# A minibinder for an MmcQ/YjbR family protein

The target was an MmcQ/YjbR family DNA-binding protein from an Acidobacteriota bacterium.

Target sequence: MGGSRFHEPMGGCSGRRALRHTAYQAGLTTRHGEVQDLLRDLPGILEKPLWGGLTYRYRDRVVFVLTRRARSILLEMKLTEFEADAALRLPGVRPHSFTRLARTGWIGLSITATTPLSRVSDLVDRSYELRVESSSPI

Starting binder: MDLLREVRKLLAEFDFPDVEEARRMARAARSDDQAVDVVVYAASRSKHSAAHRRFARELRRRILRLLERQPDDDARNFALHRIKRGEAEAQ

The two are predicted to dock like this:
């Protein structure tokens, strides 16, 4: 019994890799839909598809951008500069990739299939309140 | 509405795949924010053509330079970000 002298790694490995990839992508698709529903439920928010993502607008101003990536979902939002700095300590939170926007409190949240929705909703609610207040005429 | 006017002029000068959809979007646009939507659409095309590459060079020269001259605020900076992101997605 030679054991391991002959094997067929390509077929077996490809099949298991394909199944794991499919399951991860299904989980990410589910999470993407959950985040969309969260954003769509905000009062006064209109979703508008655009190449490279979904925009969420309050009174024609973009307040969120949601982008599906290969292995994550990116949610862009604005906080106060202080709150943005504090939020950087949370997993998946980074300054906005465009430095000029990062300076004024824009952040990116990287969301995976395992990211708690409560973290997403907490940041979204804080950002939404800020953007509604700053967009409101008196 | 300097941005929307320049976008319409630029789109009229080029004939690449999907340019007619971009022209329809530009005709419907009523604001500079909507003009940015049009630019992002046109710039984010992943189909390669020589006409689109020429368009992308002129977009960079004319539209991005116009935006860079405007006051440094969130609206301007978000427009710059969106357009540059659309160009990157076309690669």
């Amino acid at each position: 019994m030679g054991g391991s002298r002959f094997h067929e790694p390509m077929g077996g490995c490809s099949g298991r890799r394909a199944l794991r990839h499919t399951a991860y992508q299904a989980g990410l698709t589910t999470r993407h839909g959950e985040v969309q529903d969260l954003l769509r439920d905000l009062p006064g928010i209109l979703e508008k598809p655009l190449w490279g993502g979904l925009t969420y607008r309050y009174r024609d101003r973009v307040v969120f951008v949601l982008t599906r990536r290969a292995r994550s979902i990116l949610l862009e939002m604005k906080l106060t500069e202080f709150e943005a700095d504090a939020a950087l300590r949370l997993p998946g939170v980074r300054p906005h990739s465009f430095t000029r926007l990062a300076r004024t409190g824009w952040i990116g949240l990287s969301i995976t299939a395992t990211t708690p929705l409560s973290r997403v909703s907490d940041l979204v609610d804080r950002s939404y309140e800020l953007r509604v207040e700053s967009s409101s005429p008196i | 509405m300097d941005l929307l006017r320049e976008v319409r002029k630029l789109l009229a000068e080029f004939d690449f795949p999907d340019v007619e959809e971009a022209r329809r979007m530009a005709r419907a646009a009523r604001s500079d924010d909507q003009a940015v939507d049009v630019v992002v659409y046109a710039a984010s095309r992943s189909k390669h053509s020589a006409a689109h590459r020429r368009f992308a060079r002129e977009l960079r020269r004319r539209i991005l330079r116009l935006l860079e001259r405007q006051p440094d605020d969130d609206a301007r900076n978000f427009a710059l970000h969106r357009i540059k992101r659309g160009e990157a997605e076309a690669q």

Nothing was tested in the lab; all structures and effects on binding are a model's predictions.

## Helix 5 and its surroundings

Predicted binding after R76Y and N77W was weaker than for the starting design. In binder helix 5, R76 had faced the like-charged target R100, while N77 lay against target R100 and L101. The variant could not be placed reliably, but tryptophan may have been too bulky at 77.

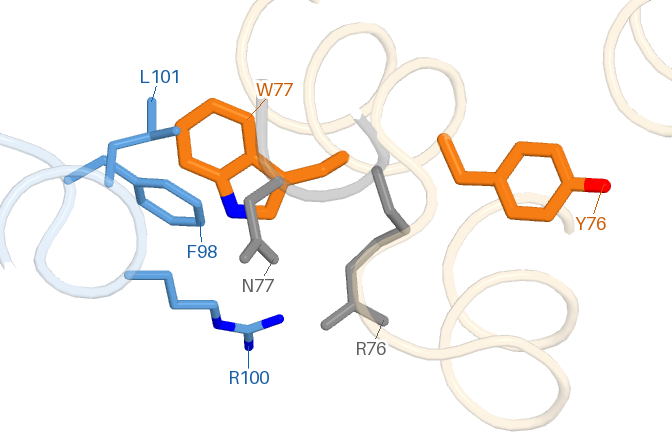
R76Y and N77W overlaid on the earlier pose near target F98, R100 and L101, with old side chains gray, new ones orange and target residues blue. Each close-up shows one of several predicted models, with close polar atoms joined by dashes; the description keeps to bonds found in a majority of the models.

The Y41W, N77W and E89P variant was predicted to engage the target less strongly than the starting design. Binder Y41 had lacked steady contacts and E89 only grazed target W51. The pose was again uncertain, casting suspicion on the shared N77W, though proline could also have disturbed helix 5.

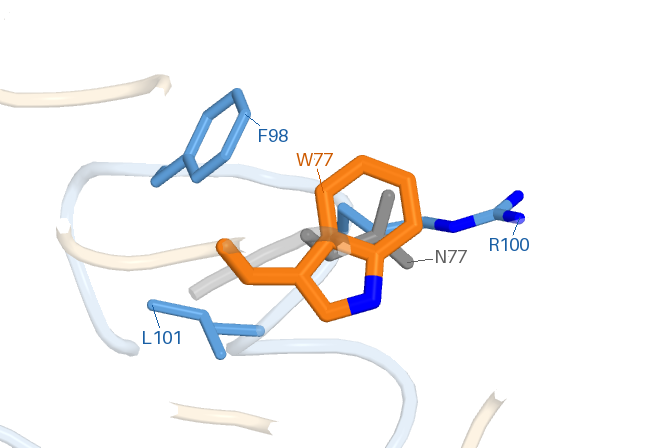
N77W near target F98, R100 and L101.

With D74F and R85K, the modelled hold was much looser, and no dependable pose emerged. Binder D74 had formed a salt bridge with target K78 and a hydrogen bond with T104, which phenylalanine cannot do. Binder R85 had bonded to target T67 and E76.

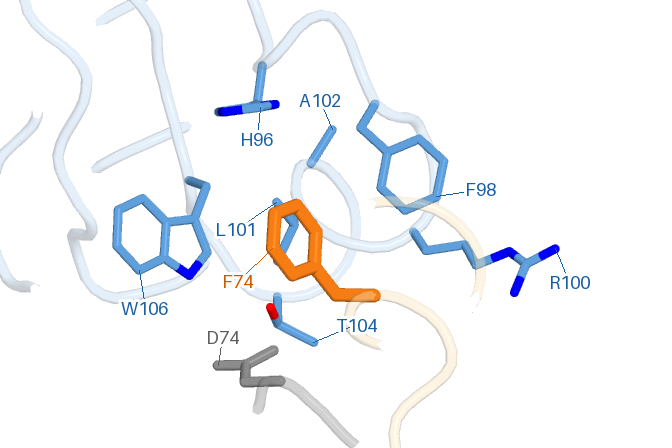
D74F on the earlier pose, near target L101, T104 and W106.

After D72P, D74N and F78M, the binder was expected to hold on far more loosely. Its loop residue D72 had only brushed target R103, but the other changes removed the charge at 74 and a ring nestled among target V62, V65, L101 and W106. Either loss could have mattered; the new pose was unresolved.

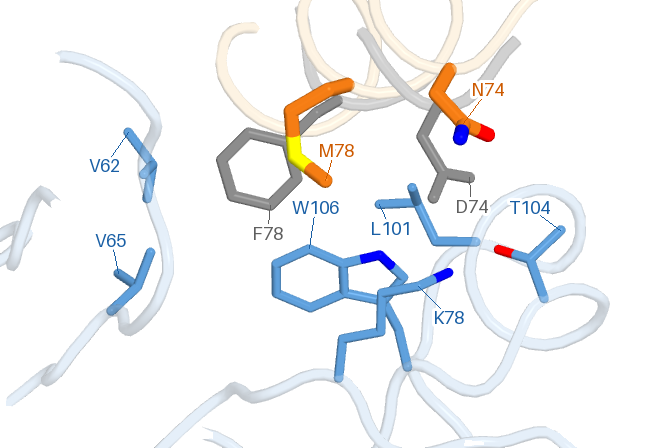
D74N and F78M on the earlier pose, near target V62, K78 and W106.

Computed binding went down sharply with V40R, D72Y and L80F, leaving no trustworthy pose. Binder V40, in helix 3, had rested on target L50, and binder L80 on target F98. Larger side chains may have crowded these hydrophobic contacts.

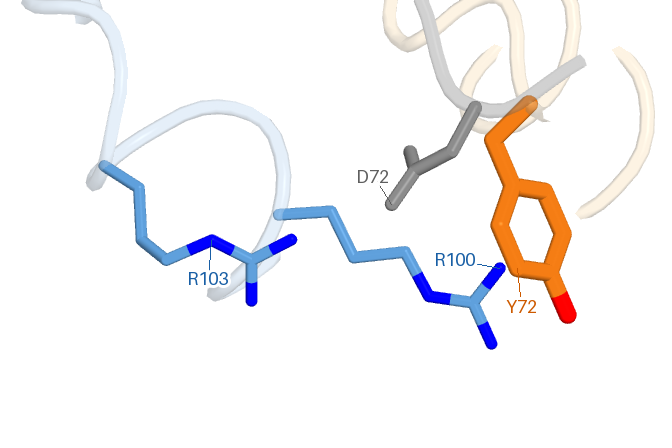
D72Y on the earlier pose, near target R100 and R103.

Together, Q34N and F78K were a large predicted setback. Binder Q34 had made no steady contact, so the likelier cause was a charged lysine aimed at the hydrophobic patch around target L101 and W106. The variant's placement was uncertain.

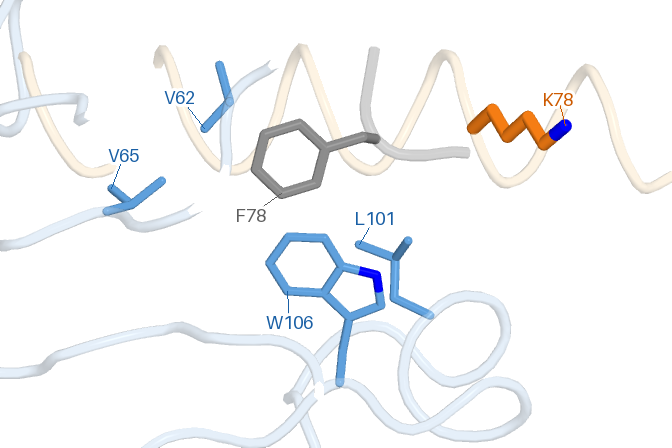
F78K on the earlier pose, near target V62, V65, L101 and W106.

Modelled binding after R45A, N77I and F78R was also much weaker, without a reliable pose. Binder R45 had no lasting contact, whereas N77 and F78 both touched target L101. Methionine, lysine and arginine at 78 had all accompanied large losses, suggesting that this patch preferred the aromatic ring.

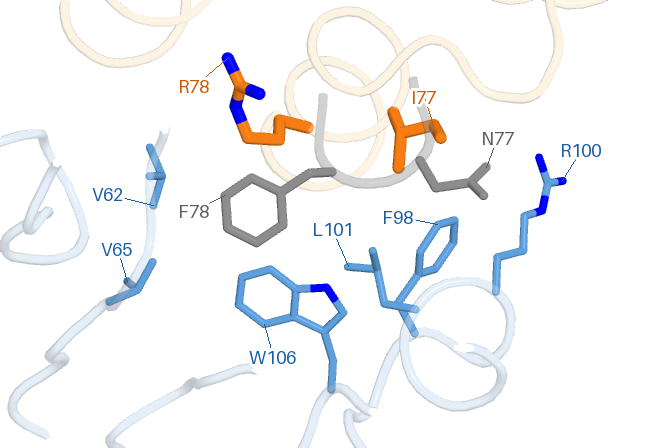
N77I and F78R on the earlier pose, near target R100, L101 and W106.

## The target's D60, F98 and W51 regions

The D33N and H81F variant engaged the target more strongly in the prediction and became the best design so far. In helix 3, binder D33 had sat near the like-charged target D60; neutral N33 hydrogen-bonded to its backbone instead. Binder F81 kept histidine's contacts with target H96, F98 and L101 and added E76. Relieved repulsion and more hydrophobic packing could both have helped.

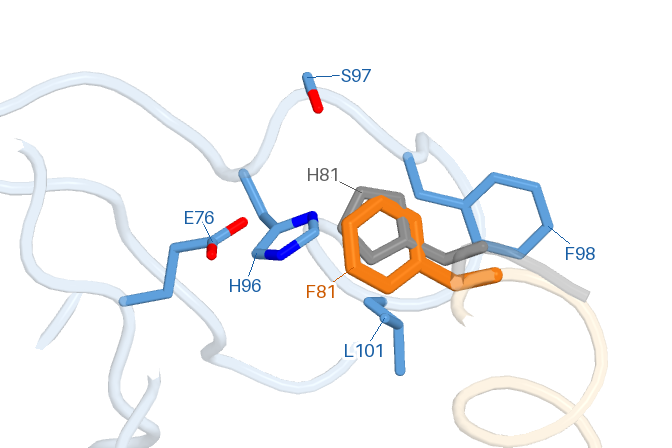
H81F among target E76, H96, F98 and L101.

Adding V40Y and G86F loosened the predicted hold. In the best design so far, both binder positions only skimmed target W51. Two added rings may not have fitted there, although the pose was too uncertain to tell.

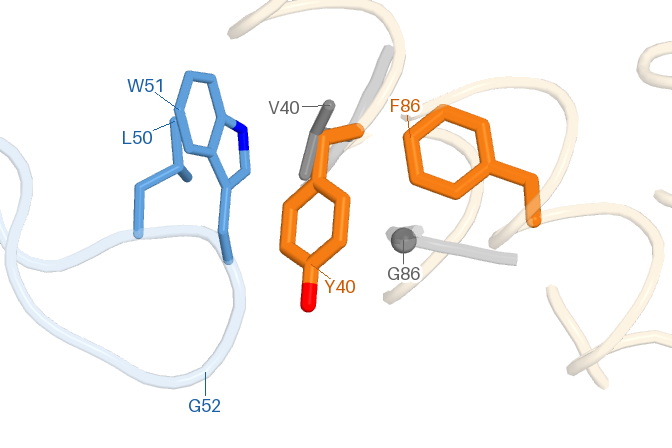
V40Y and G86F near target L50, W51 and G52.

## Charged contacts and their neighbours

After E58L, D74E and K84D, the binder was predicted to hold on far more tightly, and all three were carried forward. Binder D74 had bonded to target K78, T104 and W106. The longer E74 formed salt bridges with target R61, K78 and R131, and both hydrogen-bonded to and lay against W106. Binder 58 still lacked steady contacts, and 84 still only grazed target F98. Glutamate's reach into a basic cluster was the plausible driver, but the pose also shifted: helix 3 gained contacts with target W51, while binder E68 lost its salt bridge and R76 its repulsion with target R100.

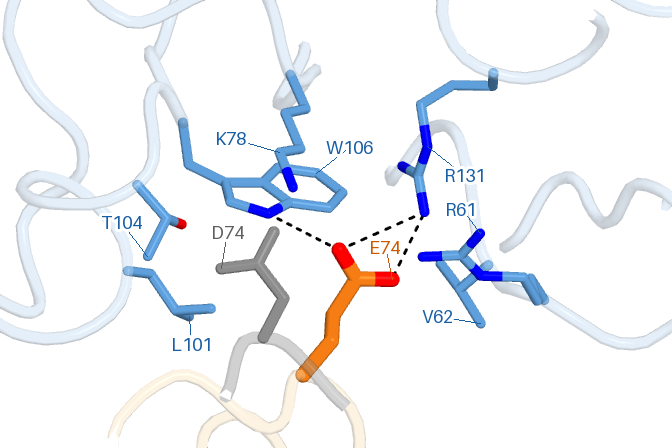
D74E among target R61, K78, W106 and R131.

Expected binding fell steeply with D37E and D84Y, and the variant had no dependable pose. Binder D37 had bridged target K48 and R57 and touched L50 and W51, whereas D84 was peripheral. Glutamate kept the charge, so its extra length may have spoiled the fit.

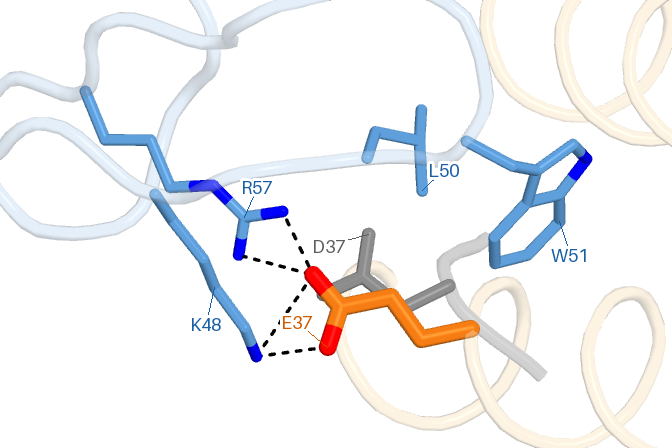
D37E near target K48, L50, W51 and R57.

N33Y with D72Y was a predicted setback. Binder Y33 leaned on target W51, R61 and V62 but gave up the backbone hydrogen bond to D60. Binder Y72 lay against target R103 and T104, losing the salt bridge that D72 had by then formed with R103. The added packing apparently did not repay the lost polar bonds.

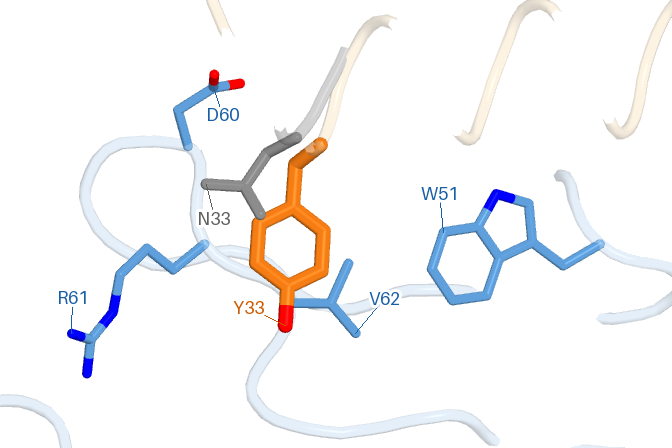
N33Y near target W51, D60, R61 and V62.

Computed binding after L64V and R85E was weaker. Binder L64 had brushed target R100, and binder R85 had faced the like-charged target R69; neither replacement made steady contact. Reversing the charge thus gained no salt bridge. Elsewhere, binder N33 and R82 lost hydrogen bonds to the target backbone, which may explain the decline.

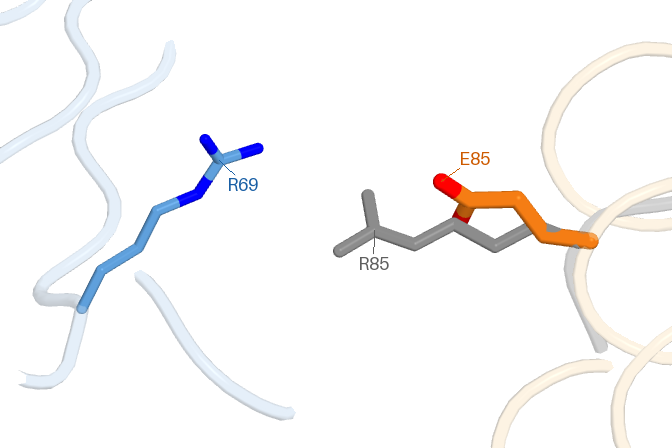
R85E near target R69.

The D37Y and F81V variant was predicted to engage the target far less strongly than the best design so far, and could not be placed reliably. Tyrosine removed the charge that paired with target K48 and R57, while valine offered less surface to target H96 and F98. Either could have been costly.

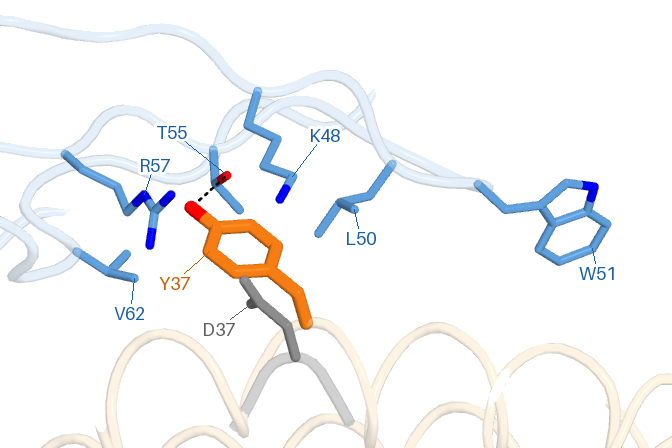
D37Y near target K48, W51 and R57.

## Packing around target W51 and F98

With R82Y and R85K, the modelled hold was tighter, giving a new best design so far. Binder Y82 traded arginine's hydrogen bond to the backbone of target W51 for packing against both L50 and W51. Binder K85 left target R69 and lay against W51, as binder A43 and S44 now did too. Enclosing this tryptophan probably helped, even though binder N33 lost its hydrogen bond. R85K had earlier accompanied a large loss alongside D74F, so its own contribution remained unclear.

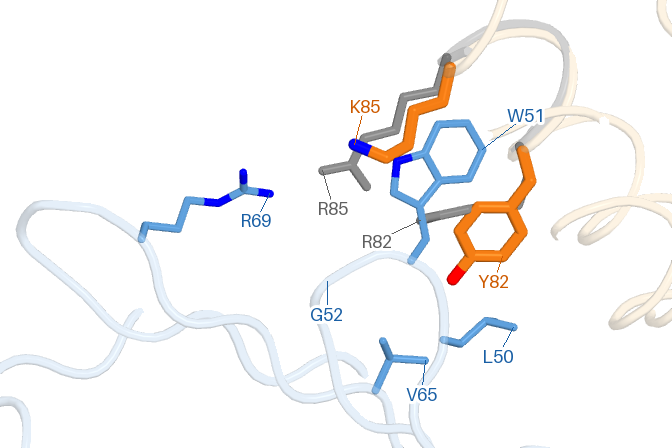
R82Y and R85K near target L50, W51 and R69.

After V40M and F81T, the binder was expected to hold on much more loosely. Binder M40 kept valine's contacts with target L50 and W51, but the smaller T81 lost target H96 and retained only F98. The salt bridge from binder D72 to target R103 also disappeared. As with valine, the result suggested that position 81 needed a ring.

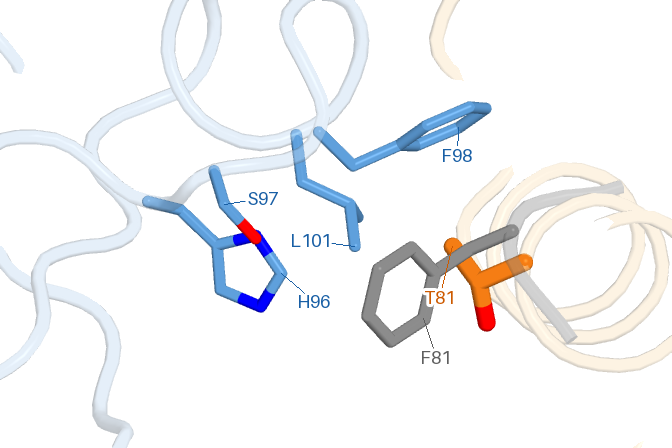
F81T near target H96, F98 and L101.

Predicted binding dropped sharply with A43W and L80Y. Binder A43 had touched target W51, but W43 found no steady partner. Binder Y80 kept leucine's contact with target F98 and lost R100. Contacts also shifted along helix 3, suggesting that the bulkier side chains unsettled the fit.

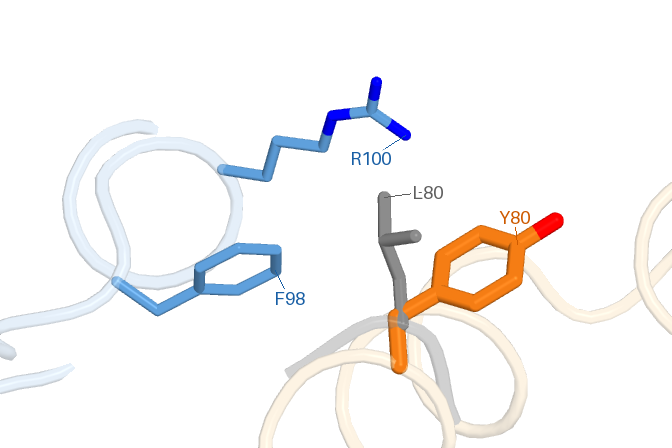
L80Y near target F98 and R100.

N33A with D72T was a large predicted setback, and no convincing pose emerged. Alanine shortened a side chain that had rested on target D60 and R61, and threonine removed the charge paired with target R103. The two effects could not be separated.

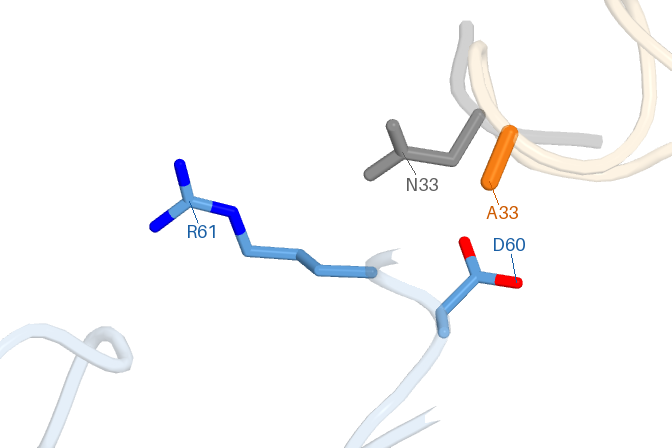
N33A on the earlier pose, near target D60 and R61.

## What the target wants from a binder

The best design overall carried D33N, E58L, D74E, H81F, R82Y, K84D and R85K. It was predicted to bind far better than the starting design, with a confidently modelled interface.

Final binder: MDLLREVRKLLAEFDFPDVEEARRMARAARSDNQAVDVVVYAASRSKHSAAHRRFARLLRRRILRLLERQPDDEARNFALFYIDKGEAEAQ

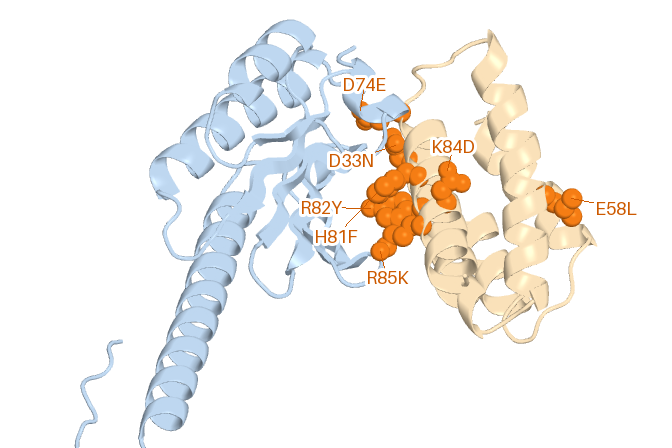
The final complex, with the target pale blue, the binder pale orange and changed side chains as orange spheres.

Changes always came in groups, so preferences at single positions are inferences. The predictions favor acidic binder residues facing the target's basic ones: aspartate at 37 for K48 and R57, aspartate at 72 for R103, and the longer glutamate at 74 for R61, K78 and R131. Beside the acidic target D60, they favor a neutral asparagine at 33.

They also favor three aromatic binder residues: F78 on target L101 and W106, F81 on target H96 and F98, and Y82 on target L50 and W51. Binder V40, A43, S44 and K85 help surround that tryptophan, while binder N77 and L80 lie against target R100.

The predictions argue against removing the charge at 37, 72 or 74, lengthening D37, putting a positive charge at 78, shrinking 81, or adding bulk at 40, 43, 77 or 80.